User: How can a nanobody hold a site where greasy side chains lie among charged ones and exposed backbone? Burying the former is favorable, but polar groups need partners once they lose their water. The target is UPF0235 protein COY27_00665 from Candidatus Woesearchaeota.

Target sequence: MDLNDYIKDGLIKVKVTPNASRTELKFMTKALKLYLQAVPEKGKANAAVIKFFKKEYGLKVEIKSGELSREKVLRVFE

Starting nanobody: QVQLVESGGGSVQAGGSLRLSCAASGSTFSIITKAWFRQAPGKGREGVAVINVFTRYADAVKGRFTISQDNAKNTLYLQMNSLKPEDTAMYYCAADRKFFPGRRWLLPENYAYWGQGTQVTVSS

Reply: Every structure and outcome here comes from computation, not measurement. Numbering runs sequentially along each chain, without an antibody scheme.

The site combines the target's hydrophobic L3, I7, Y57, L59 and V76 with its acidic D2, E56 and E78. In the starting binder, I32, V53 and F99 cover the hydrophobic group, while K34, R97 and R56 pair with the respective acids.

User: Is binding preserved in the binder's F29R variant?

Reply: Yes, predicted binding is essentially preserved, and the starting design stays. In CDR1, F29 rests against target M1 and F27. Arginine keeps the F27 contact and hydrogen-bonds to its backbone, and binder K98 gains a bond to the backbone of target K55. However, binder N71 and N74 lose their bonds to target M1, so gains and losses may cancel.

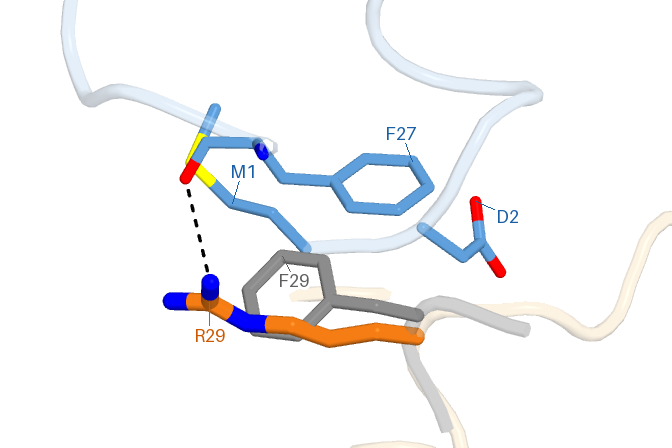
F29R beside target M1, D2 and F27, with the old side chain gray, the new one orange and target residues blue. Here and below, any dashes link polar atoms that lie close in one sampled model; the text counts only contacts that most of the models share.

User: Does R97Y leave affinity intact?

Reply: No, predicted affinity drops, so R97 stays. This CDR3 arginine lies against target E56 and Y57 and forms a salt bridge with E56. Tyrosine cannot be placed reliably, but losing the positive charge is a plausible cost.

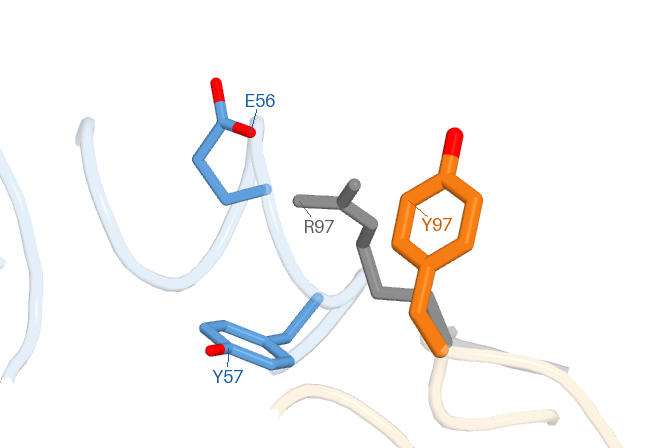
R97Y with target E56 and Y57.

User: Can I31M be regarded as beneficial?

Reply: No, it is predicted to be inconsequential and is not kept. The binder's CDR1 isoleucine only grazes target D2 and L3, and methionine grazes D2 and N4. Contacts from binder F29, N71 and N74 to target M1 disappear, suggesting that they contribute little.

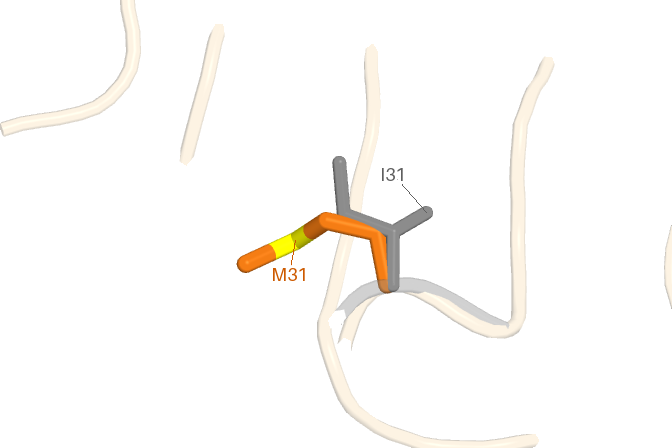
I31M, with no target residue close enough to be drawn.

User: I only have budget for candidates that improve binding. Does R97K qualify?

Reply: It doesn't; predicted binding is flat, and arginine remains. Lysine's placement is uncertain, so the salt bridge to target E56 may or may not survive. Since lysine is tolerated where tyrosine is not, charge may matter more here than exact shape.

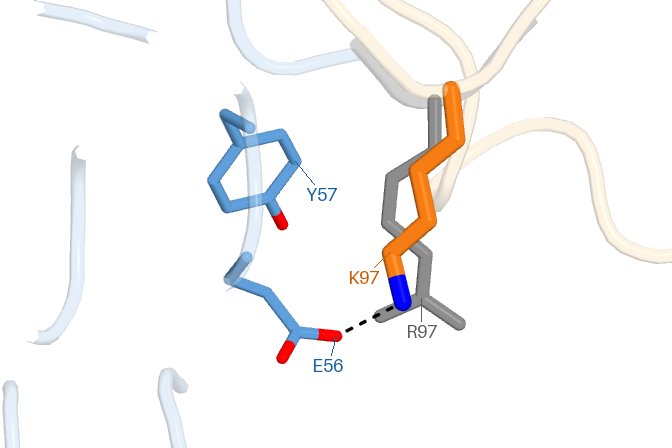
R97K with target E56 and Y57.

User: Would R56H tighten or loosen the grip?

Reply: Neither, according to the prediction, so R56 stays. This CDR2 arginine forms a salt bridge with target E78, which histidine hardly reaches. The bridge appears dispensable, perhaps because water competes well for both charges.

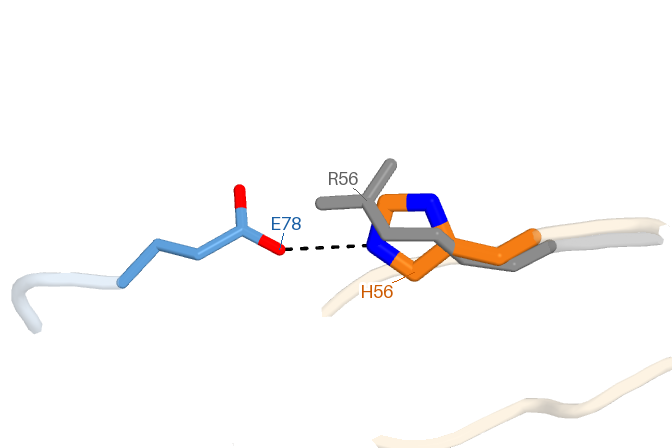
R56H with target E78.

User: Is binding preserved with F54W?

Reply: Preserved and improved in the prediction, making this candidate the best design so far. In CDR2, phenylalanine leans on target E78 alone, whereas tryptophan spans V76 and E78. The larger ring probably buries more nonpolar surface, outweighing the loss of binder F99's contact with target E78.

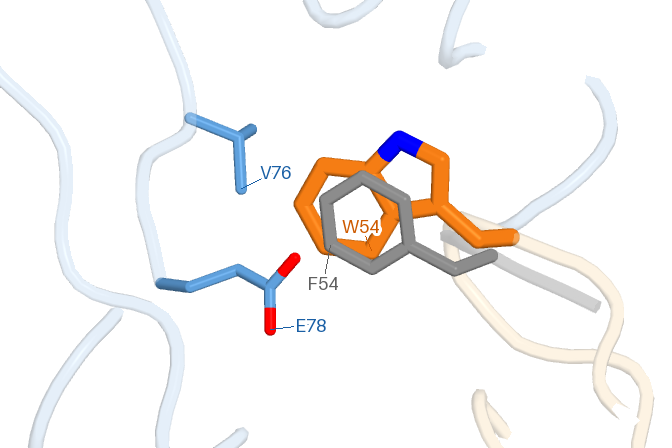
F54W with target V76 and E78.

User: With W54 in place, does R97Y leave affinity intact?

Reply: No, computed affinity drops again, and the change is discarded. Binder R97 still pairs with target E56 and touches Y57, while tyrosine again has no dependable placement. The repeat supports a preference for positive charge here.

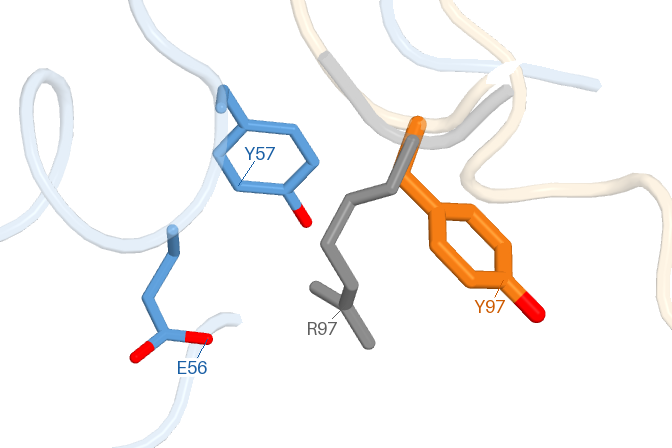
R97Y with target E56 and Y57.

User: Is I32V beneficial for engaging the target?

Reply: Yes, it is predicted to be beneficial and joins W54 in the best design so far. Valine keeps this CDR1 position's backbone hydrogen bond to target N4, but contacts Y57 instead of L3 and L59. Binder W54 now reaches target L59 and hydrogen-bonds to E78, and binder K98 bonds to the backbone of target K55. Meanwhile, binder T28 and F29 lose contacts at the target's N-terminus. Removing one carbon may let the neighboring tryptophan settle in more closely.

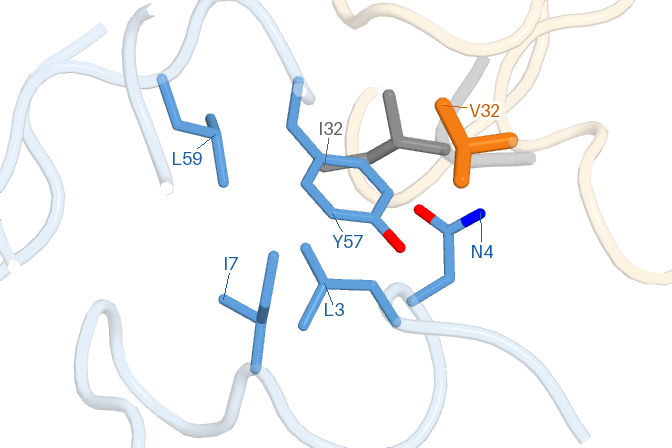
I32V with target L3, N4, I7, Y57 and L59.

User: Does W54Q earn a place in my budget?

Reply: It doesn't; predicted binding falls sharply, so W54 stays. Tryptophan covers target L59, V76 and E78 and hydrogen-bonds to E78. Glutamine's position is unresolved. It can form hydrogen bonds too, so the broad ring is probably what is missed.

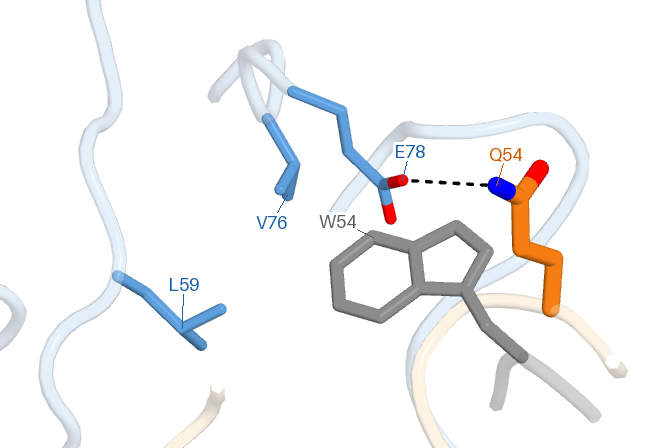
W54Q with target L59, V76 and E78.

User: Would going back with W54F tighten or loosen the grip?

Reply: Loosen it greatly, as modelled, and tryptophan is retained. Phenylalanine touches target E78 but gives up L59, V76 and the hydrogen bond. The binder shifts: its V53 and K98 lose their bonds to target N4 and K55, and its F99 leaves target L3. New contacts from binder F29 and V32 apparently cannot compensate. The loss exceeds the earlier gain from F54W, suggesting that the design leans more on tryptophan once V32 is present.

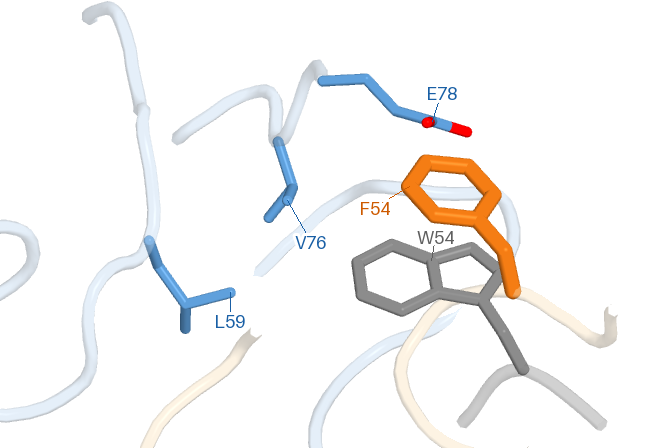
W54F with target L59, V76 and E78.

User: Is binding preserved in the V32R candidate?

Reply: No, predicted binding is greatly reduced, and V32 stays. Valine sits against target Y57, with a backbone hydrogen bond to N4. Arginine has no trustworthy placement, but a long, charged side chain probably fits poorly in this largely hydrophobic spot.

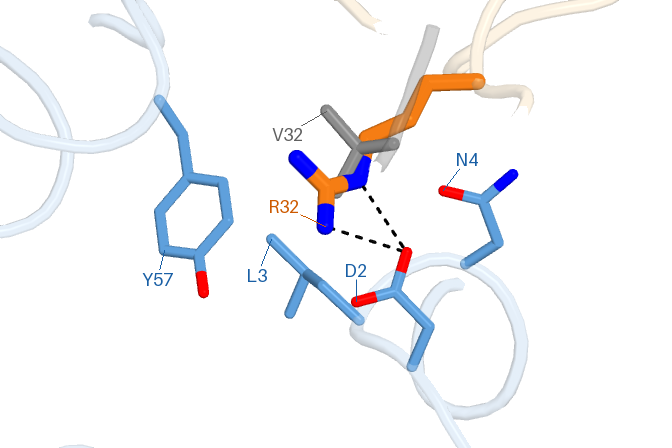
V32R with target D2, L3, N4 and Y57.

User: Does N52H leave affinity intact?

Reply: No, expected affinity drops steeply, so the change is dropped. N52 in CDR2 only brushes target N4, and histidine's placement is uncertain, so the contacts do not explain the loss. Asparagine might help shape the loop carrying binder V53 and W54.

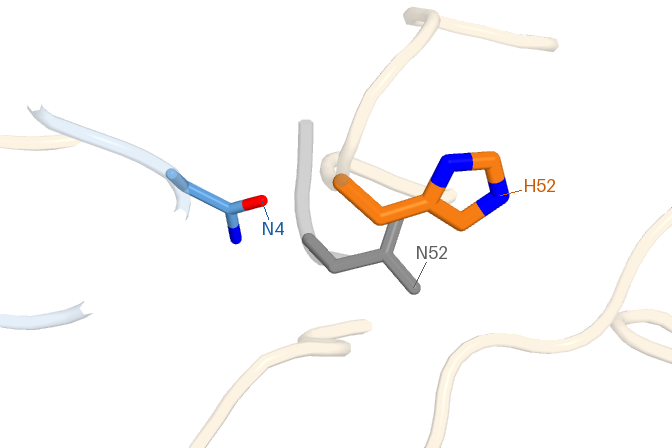
N52H with target N4.

User: Can F29L be regarded as beneficial?

Reply: Yes, the prediction favors it, and L29 joins V32 and W54 in the best design so far. At this stage the binder's phenylalanine only skims target M1 and D2, and leucine does the same. The contacts offer no reason for the gain.

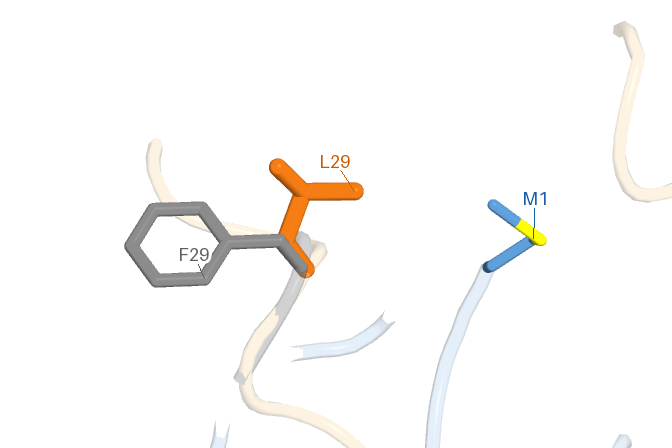
F29L with target M1.

User: Does P101Y qualify for my budget?

Reply: It doesn't; predicted binding goes far down, and P101 stays. This CDR3 proline rests against target E78, and where tyrosine would sit is unclear. Its bulky ring may crowd the target's C-terminal end, or the loop may need proline's rigidity.

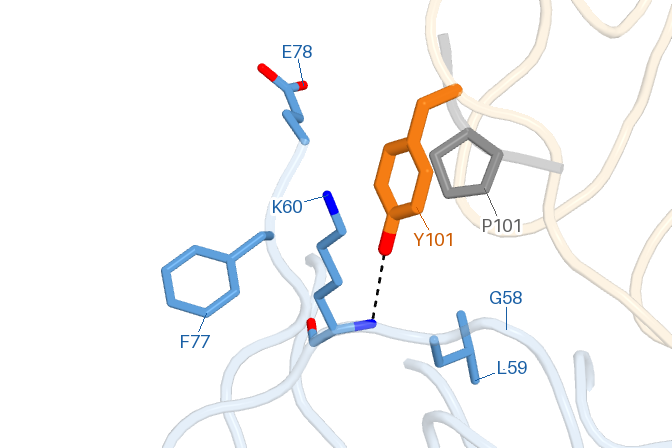
P101Y with target G58, L59, K60, F77 and E78.

User: Would L29K tighten or loosen the grip?

Reply: Tighten it, as modelled, and lysine replaces leucine in the best design so far. Leucine grazes target M1 and D2, and lysine only D2. Attraction to that acid is conceivable, but no salt bridge appears, and arginine brings no gain in the starting design, so the cause remains unclear.

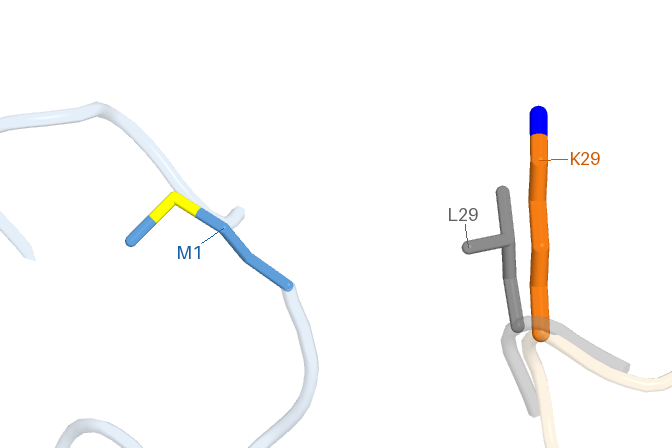
L29K with target M1.

User: Is binding preserved with V53P?

Reply: No, predicted binding is much reduced, and V53 remains. This CDR2 valine lies against target I7, and its backbone hydrogen-bonds to target N4. Proline cannot be positioned with confidence, but it lacks a backbone NH and restricts the chain's angles, so it may break that bond or distort the loop beside binder W54.

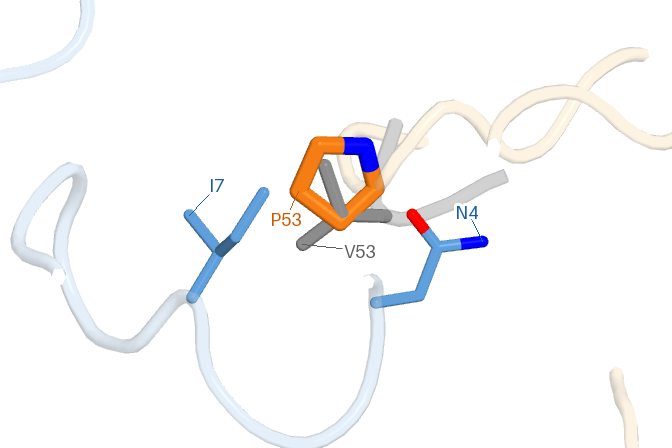
V53P with target N4 and I7.

User: Which design comes out best overall?

Reply: The one carrying F29K, I32V and F54W. It is predicted to bind far better than the start, with moderate confidence in its modelled interface.

Final nanobody: QVQLVESGGGSVQAGGSLRLSCAASGSTKSIVTKAWFRQAPGKGREGVAVINVWTRYADAVKGRFTISQDNAKNTLYLQMNSLKPEDTAMYYCAADRKFFPGRRWLLPENYAYWGQGTQVTVSS

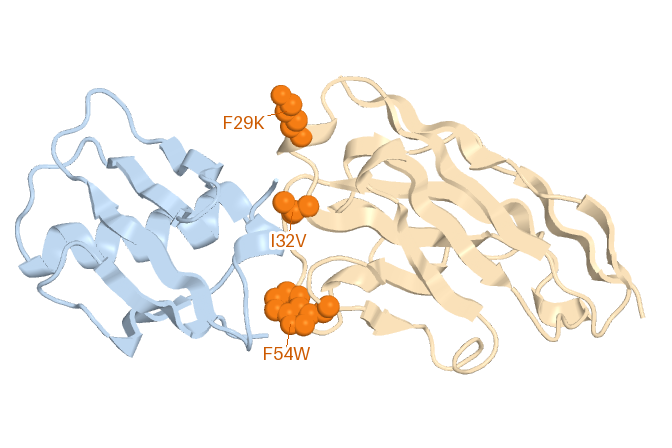
The whole final complex, with the target pale blue, the binder pale orange and the side chains that differ from the start as orange spheres.

User: What does this target want from a binder?

Reply: The predictions favor closely fitted cover for its hydrophobic patch, secured by backbone hydrogen bonds. Binder position 54 does best with tryptophan, spanning target L59, V76 and E78, and position 32 with a small, nonpolar valine against target Y57. The backbones of binder V32 and V53 both bond to target N4. Binder F99, though never varied, covers target L3, N4, I7, Y57 and L59 and bonds to the backbone of Y57, while binder K98 bonds to the backbone of target K55.

Around that core, the predictions favor a positive side chain at binder position 97 and, for unclear reasons, lysine at 29, while 31 and 56 tolerate the changes tried. They argue against phenylalanine or glutamine at 54, arginine at 32, proline at 53, tyrosine at 97, and bulkier aromatic side chains in place of the binder's N52 or P101.